# Swapping Side Chains on a Minibinder

The target is a cyclic-phosphate processing receiver domain-containing protein from the Rhizobium/Agrobacterium group.

Target sequence: MSWKLFIDDDCDGARNPAISVEDGGWRRRMNLPSSVPETAYLGDWVLARSADEAIAIVEELGMPSFISFDHDLGDGKDAIAVAHWLIERDMDGAPFPADFAFEVHSGNPIGRANIRGLIDNYLEFKARNAAPGNGP

Starting binder: MKDEYFFARIPIKDGKEELDVKVVKLTEKGKALFLFTSHTGRKAVYFFEDGEFIPLNEDEEFKEYFEEMKKFAKEFLKQ

The two are predicted to dock like this:
């Protein structure tokens, strides 16, 4: 079943998926990229307020088709810990789905670049060295 | 085709601590991905390609251990 994960310690406040769709929302006010279409934010989201909560949800439900990360989660673990956990999960034989996509909705440009770079570079490096024809 | 997967430990701080290392060895060209884990659970991912050893994420603790990690990567890939 396709579902989406929104990771943010403030997701019951001004930053939540429903508000993001209505008027460009906090994403536009924070000057965050809007490369993800508006329709990607419609539908069912599962919310996680910490790195540990996000990990527990993925362990229970499996991988979402989409993750929207915040950088700062307020508990001493940042969202990059989730990204590292997902990469280790892939190395241990539970791969990222072929249609996996993500966005970083942090207003911190350094944190945004760090999470974006980690996942993108990892997946690109793996794809560059995998057998061709990995399916549509 | 299955990923080749290796586990190792490398000494740091003059042998007082170790890093755990998981390696995904690529099929050709002396390239590999390295996942380092410290005793506190912090993690960093590096790749080795064309003589370069490059972090995929920024972490000041692992920058301190860069030379130990790079030495391991070079020796690992000589085999």
């Amino acid at each position: 079943m396709s579902w989406k994960l929104f990771i943010d310690d403030d997701c019951d406040g001004a930053r939540n998926p429903a508000i993001s769709v209505e008027d460009g929302g906090w994403r536009r006010r924070m000057n965050l990229p809007s490369s993800v279409p508006e329709t990607a934010y419609l539908g069912d989201w599962v919310l996680a307020r910490s790195a540990d909560e996000a990990i527990a949800i993925v362990e229970e439900l499996g991988m979402p088709s989409f993750i929207s990360f915040d950088h700062d989660l307020g508990d001493g673990k940042d969202a990059i810990a989730v990204a590292h956990w997902l990469i280790e999960r892939d190395m241990d034989g539970a791969p990222f789905p072929a249609d996996f996509a993500f966005e970083v909705h942090s207003g911190n440009p350094i944190g945004r670049a760090n999470i974006r770079g980690l996942i993108d570079n990892y997946l690109e490096f793996k794809a560059r060295n995998a057998a061709p024809g990995n399916g549509p | 085709m299955k990923d080749e997967y290796f586990f190792a430990r490398i000494p740091i701080k003059d042998g007082k601590e170790e890093l755990d290392v998981k390696v995904v060895k690529l099929t050709e060209k002396g390239k590999a991905l390295f996942l380092f884990t410290s005793h506190t659970g912090r993690k960093a991912v590096y790749f080795f390609e064309d003589g370069e050893f490059i972090p995929l994420n920024e972490d000041e603790e692992f920058k301190e251990y860069f030379e130990e990690m790079k030495k391991f990567a070079k020796e690992f890939l000589k085999q």

All structures and binding outcomes here are computed, not measured.

## Mutant 1: K22I, K43E, N57I

In the starting binder, our first reference, Lys22 forms salt bridges with target Glu88 and Asp92, Lys43 bridges to Glu88, and Asn57 hydrogen-bonds to target His84. What's the binding outcome of K22I, K43E and N57I?

Prediction: A large reduction. No reliable pose emerges, plausibly because an acidic patch loses two positive partners and faces a new negative charge.

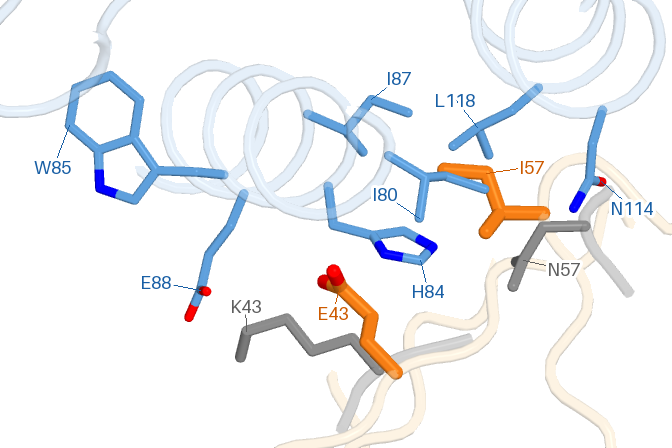
N57I and K43E overlaid on the reference pose near target His84 and Glu88, with old side chains gray, new ones orange and target residues blue. Dashes in these pictures mark polar contacts in a single prediction; a bond that most other predictions lack is treated as absent in the text.

## Mutant 2: L33F, L56E

Leu33 touches target Tyr122, Phe125 and Lys126; Leu56 touches target Leu118, Asn121 and Tyr122. Is the effect of L33F and L56E on affinity positive, negative, or null?

Prediction: Strongly negative. The binder's placement becomes uncertain. Phenylalanine may crowd the helix, while glutamate would bury a charge.

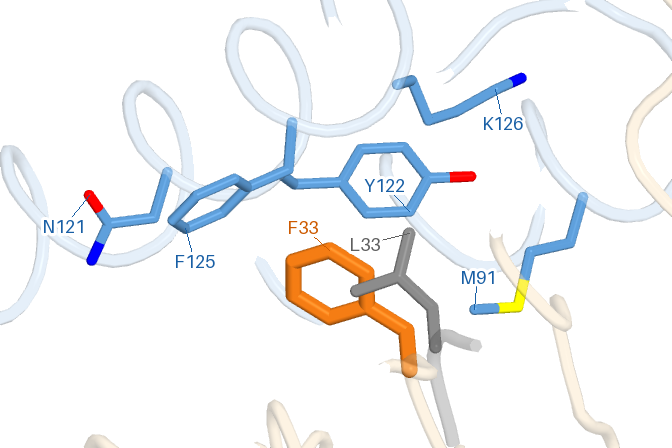
L33F beside target Tyr122, Phe125 and Lys126.

## Mutant 3: D3L, K43V

Asp3 pairs with target Lys126, and Lys43 with target Glu88. What do D3L and K43V do to the interaction?

Prediction: They loosen it greatly. No convincing complex forms, perhaps because neither replacement can make a salt bridge.

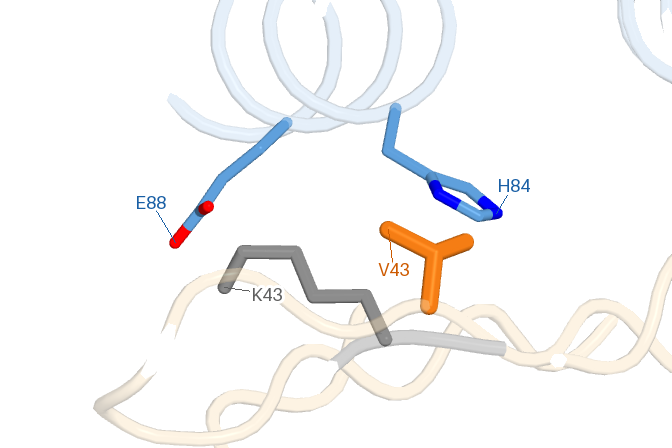
K43V overlaid near target His84 and Glu88.

## Mutant 4: K31W, L35R

Lys31 grazes target Phe125 and Asn129; Leu35 rests against target Glu88 and Met91. Do K31W and L35R compromise recognition?

Prediction: Yes, severely. The pose is unresolved. Despite the nearby acid, arginine may suit this packed position poorly, though tryptophan could also contribute.

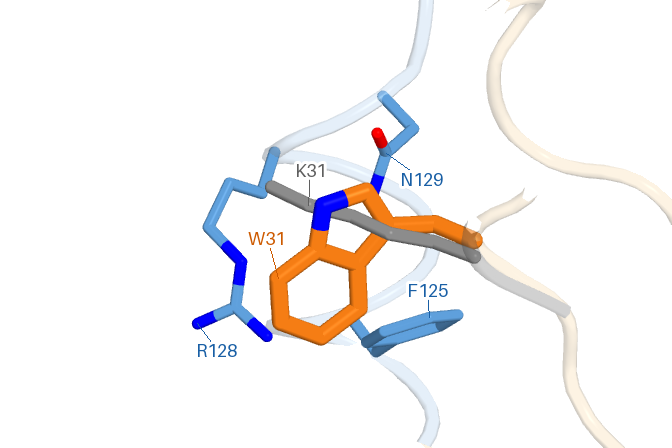
K31W overlaid near target Phe125 and Asn129.

## Mutant 5: L56I, N57K

Leu56 and Asn57 both touch target Leu118, with Asn57 also bonding to His84. Are L56I and N57K an upgrade?

Prediction: No, more of a sidegrade, so the reference stays. Ile56 trades target Tyr122 for Phe125, and Lys57 leans on target His84. Elsewhere, added packing may offset a lost salt bridge to target Arg128.

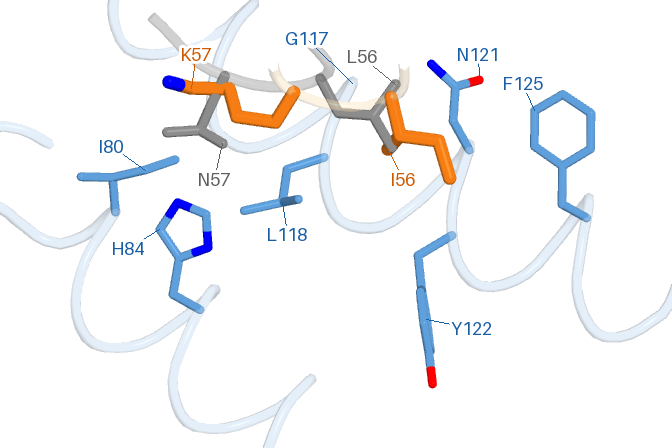
L56I and N57K among target His84, Leu118 and Phe125.

## Mutant 6: A32G, K43A, E58G

Ala32 brushes target Phe125, Lys43 pairs with target Glu88, and Glu58 makes a backbone hydrogen bond with target Asn114. How do A32G, K43A and E58G affect complex formation?

Prediction: It is strongly disfavoured, with no dependable pose. This again suggests Lys43 matters, although the glycines could also destabilize their strands.

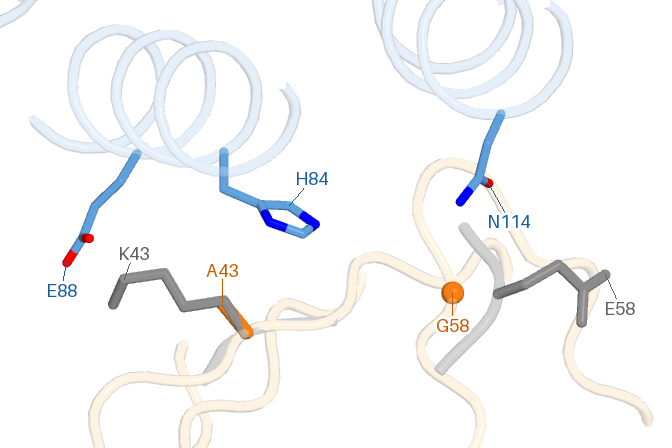
K43A and E58G overlaid near target Glu88 and Asn114.

## Mutant 7: Y5L, L33A

Tyr5 skims target Met91; Leu33 contacts target Tyr122, Phe125 and Lys126. What's the binding outcome of Y5L and L33A?

Prediction: An improvement, and this becomes the reference. Leu5 skims target Met91 and Asp92, while Ala33 keeps only Phe125. A smaller side chain may let the sheet settle against the helix, though neither swap is tested alone.

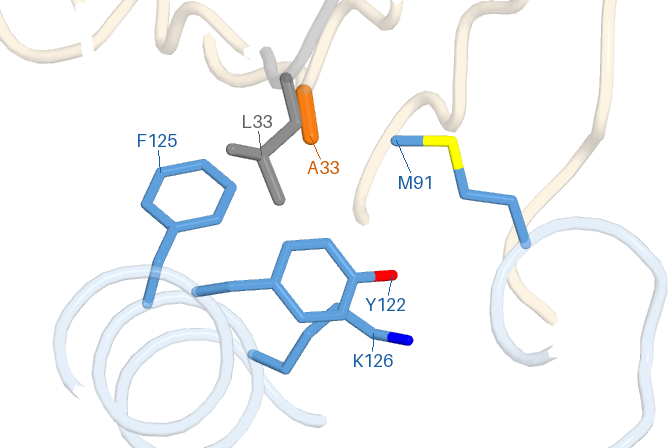
L33A facing target Tyr122, Phe125 and Lys126.

## Mutant 8: F47L, N57W

Phe47 lies against target Tyr122 and Phe125; Asn57 hydrogen-bonds to target His84. Is the effect of F47L and N57W positive, negative, or null?

Prediction: Negative. Leu47 keeps only Phe125, and Trp57 covers target His84, Ile87, Glu88 and Leu118. The binder shifts and its Lys22 loses both salt bridges, which may outweigh the added packing.

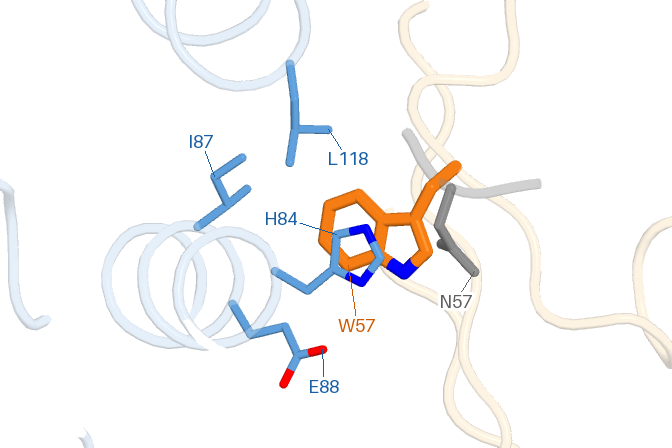
N57W near target His84 and Leu118, with the old binder overlaid on the new pose.

## Mutant 9: L5N, L35Q

Leu5 grazes target Met91 and Asp92; Leu35 presses against target Glu88 and Met91. What do L5N and L35Q do to the interaction?

Prediction: They loosen it sharply, leaving no clear pose. Polar amides probably make poor cover for the methionine.

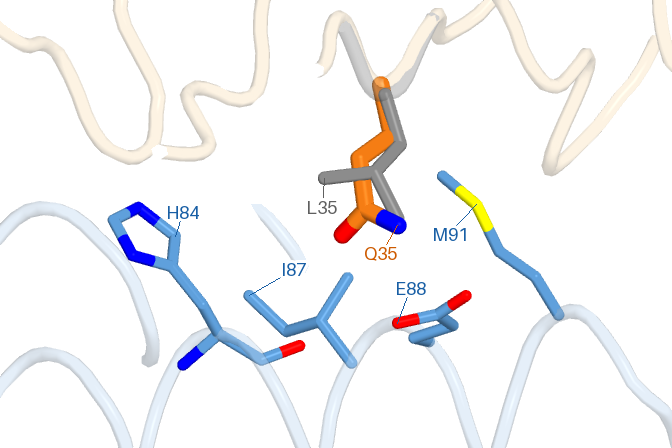
L35Q overlaid near target Glu88 and Met91.

## Mutant 10: L5G, A33Y

Leu5 sits at the edge of target Met91, and Ala33 against target Phe125. Do L5G and A33Y compromise recognition?

Prediction: Yes, badly. The binder finds no definite placement. Tyrosine may be too bulky, echoing L33F, while glycine may weaken the first strand.

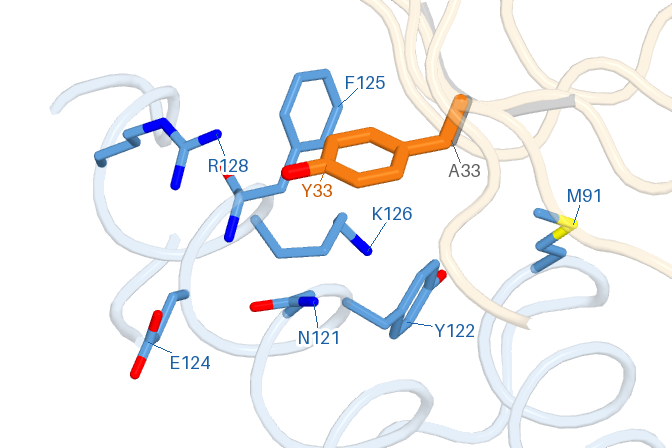
A33Y overlaid near target Tyr122 and Phe125.

## Mutant 11: K22E, E49Q

Lys22 bridges to target Glu88 and Asp92, and Glu49 to target Arg128. Are K22E and E49Q an upgrade?

Prediction: No, a steep downgrade without a trustworthy pose. Glu22 likely repels the target's acids, and neutral Gln49 cannot keep its salt bridge.

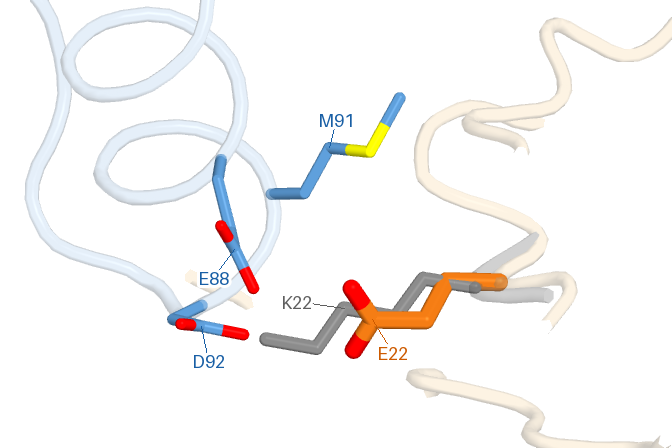
K22E overlaid near target Glu88 and Asp92.

## Mutant 12: K2S, F34I, N57W

Lys2 has no lasting contact, Phe34 brushes target Met91, and Asn57 bonds to target His84. How do K2S, F34I and N57W affect complex formation?

Prediction: It is favoured, giving a new reference. Ser2 and Ile34 add no contacts, while Trp57 spreads over target His84, Ile87 and Leu118. That broad ring plausibly helps, even as binder Lys43 leaves His84, but mutant 8 shows that accompanying swaps matter.

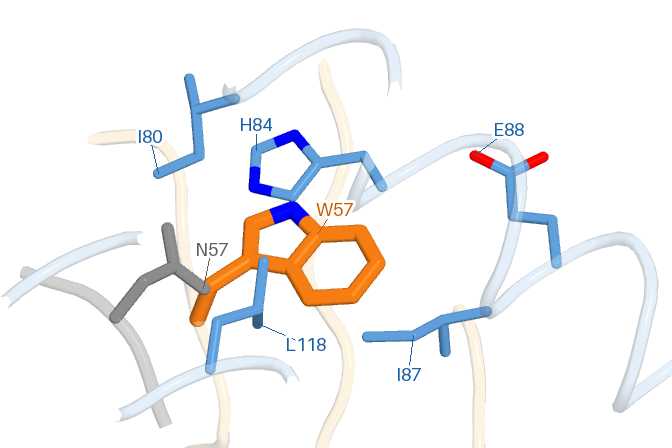
N57W against target His84, Ile87 and Leu118.

## Mutant 13: K22H, W57F

Lys22 pairs with target Asp92; Trp57 covers target His84, Ile87 and Leu118. What's the binding outcome of K22H and W57F?

Prediction: A large reduction, with no settled pose. Mostly neutral histidine probably forfeits the salt bridge, and phenylalanine offers less surface.

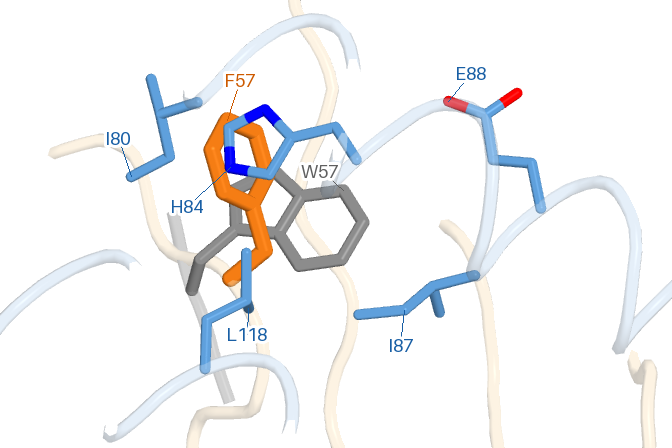
W57F overlaid near target His84, Ile87 and Leu118.

## Mutant 14: L26N, F47L

Leu26 touches target Phe125, Lys126 and Asn129; Phe47 touches target Asn121, Tyr122 and Phe125. Is the effect of L26N and F47L positive, negative, or null?

Prediction: Null, and the reference stands. Asn26 hydrogen-bonds to the backbone of target Asn129, and Leu47 retains Phe125. That bond and new packing elsewhere may balance the losses.

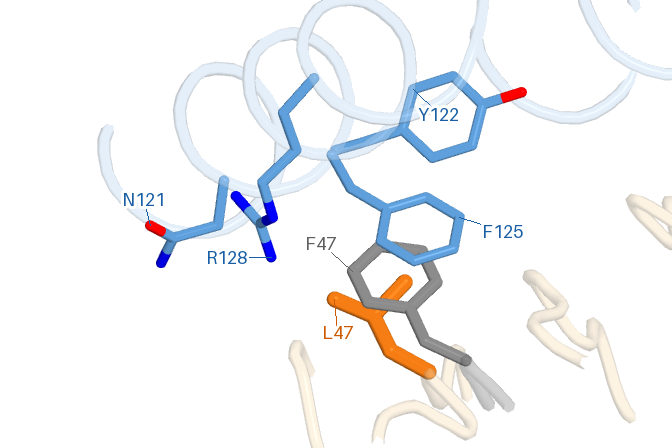
F47L beside target Asn121, Tyr122 and Phe125.

## Mutant 15: V24L, F47L

Val24 contacts target Met91, while Phe47 spans target Asn121, Tyr122 and Phe125. What do V24L and F47L do to the interaction?

Prediction: They tighten it, and both join the reference. Leu24 reaches target Met91 and Lys126, Leu47 keeps Phe125, and binder Ala33 gains Met91, although binder Asp3 loses its salt bridge. Leucine's longer reach at 24 may explain the gain, but it is not tested alone.

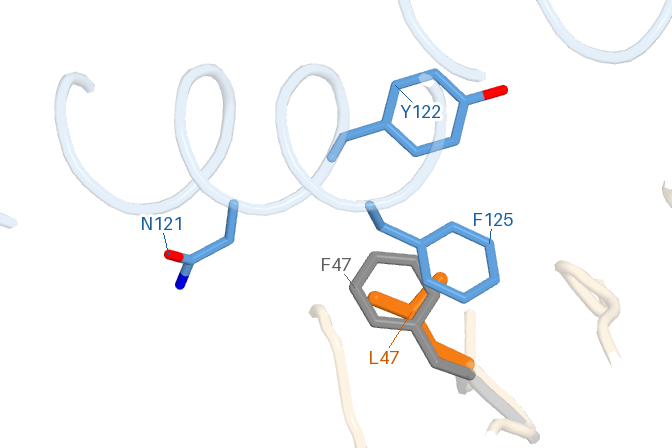
F47L near target Asn121, Tyr122 and Phe125.

## Mutant 16: E4K, K31S, F76V

Lys31 hydrogen-bonds to target Asn129; Glu4 and Phe76 make no steady contact. Do E4K, K31S and F76V compromise recognition?

Prediction: No, recognition is essentially unaffected; the reference stays. Ser31 preserves the bond and touches target Phe125, so a short polar residue seems sufficient. Lys4 and Val76 remain off the interface.

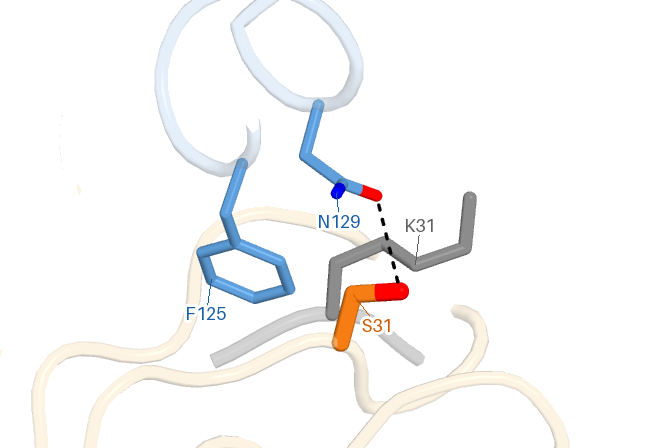
K31S beside target Phe125 and Asn129.

## Mutant 17: T27S, K31S

Thr27 touches target Ala131, and Lys31 bonds to target Asn129. Are T27S and K31S an upgrade?

Prediction: No, a sidegrade that is not kept. Ser27 only grazes Asn129, while Ser31 maintains the hydrogen bond. This binder loop appears tolerant of small polar residues.

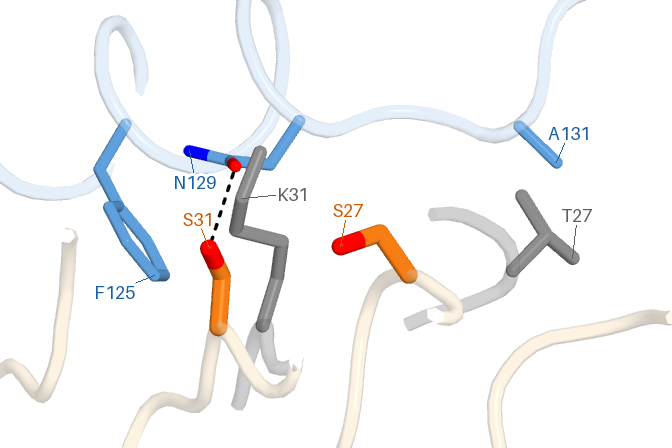
K31S and T27S near target Phe125, Asn129 and Ala131.

## Mutant 18: F7R, A32G

Phe7 has no regular target partner, and Ala32 just reaches target Phe125. How do F7R and A32G affect complex formation?

Prediction: They leave it about the same, and neither is kept. Arg7 stays clear and Gly32 still skims Phe125, suggesting both positions are peripheral.

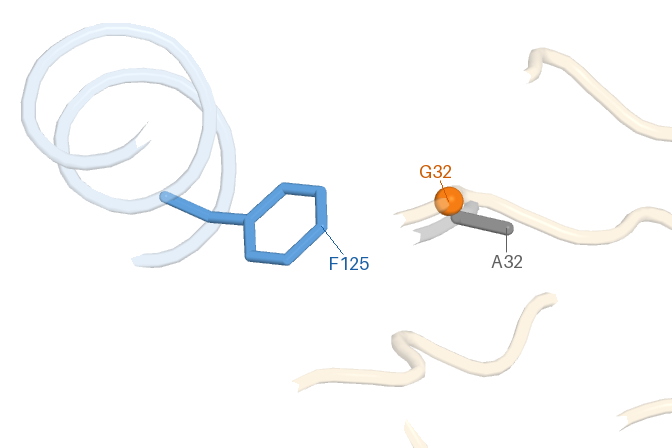
A32G beside target Phe125.

## Mutant 19: F7R, L26N

Phe7 is off the interface; Leu26 rests on target Phe125, Lys126 and Asn129. What's the binding outcome of F7R and L26N?

Prediction: A reduction. Asn26 trades that packing for a hydrogen bond to the Asn129 backbone, and binder Glu28 and Glu49 lose contacts with Asn129. These losses are the likely cost, though each swap is tolerated in another context (mutants 14 and 18).

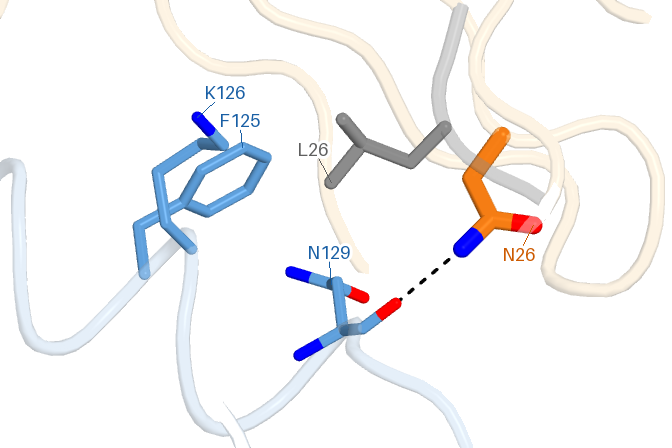
L26N beside target Phe125, Lys126 and Asn129.

## The resulting design

Mutant 15 is the best overall and is predicted to bind far better than the start. It carries K2S, Y5L, V24L, L33A, F34I, F47L and N57W.

Final binder: MSDELFFARIPIKDGKEELDVKVLKLTEKGKAAILFTSHTGRKAVYLFEDGEFIPLWEDEEFKEYFEEMKKFAKEFLKQ

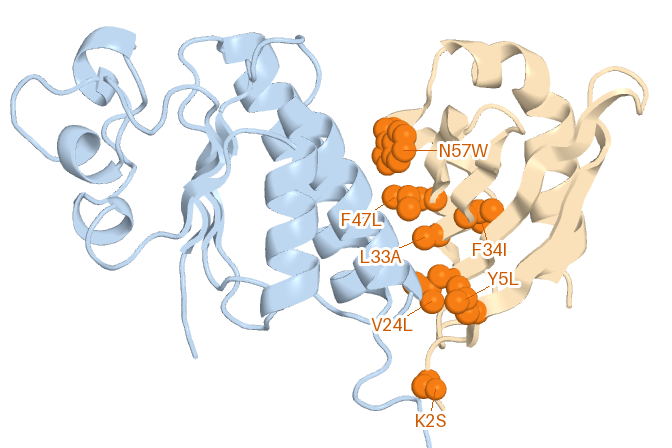
The final complex, with the target pale blue, the binder pale orange and side chains changed from the start as orange spheres.

## What this target wants

The predictions favour a hydrophobic sheet face laid across the target's helices. Binder Leu24, Leu35 and a small Ala33 surround target Met91, while Leu26 and Leu47 meet target Phe125. Binder Leu56 covers target Ile87, Leu118 and Tyr122, and a broad Trp57 lies against target His84 and Leu118.

They also favour complementary charges around that face: binder Lys22 opposite target Asp92, Lys43 opposite Glu88, and Glu49 opposite Arg128. Binder loop positions 27 and 31 accept serine.

Because every mutant combines swaps, the warnings are inferences. The predictions argue against removing the positive charge at binder positions 22 or 43, placing aromatic bulk at 33, or putting polar or charged side chains at 35 or 56.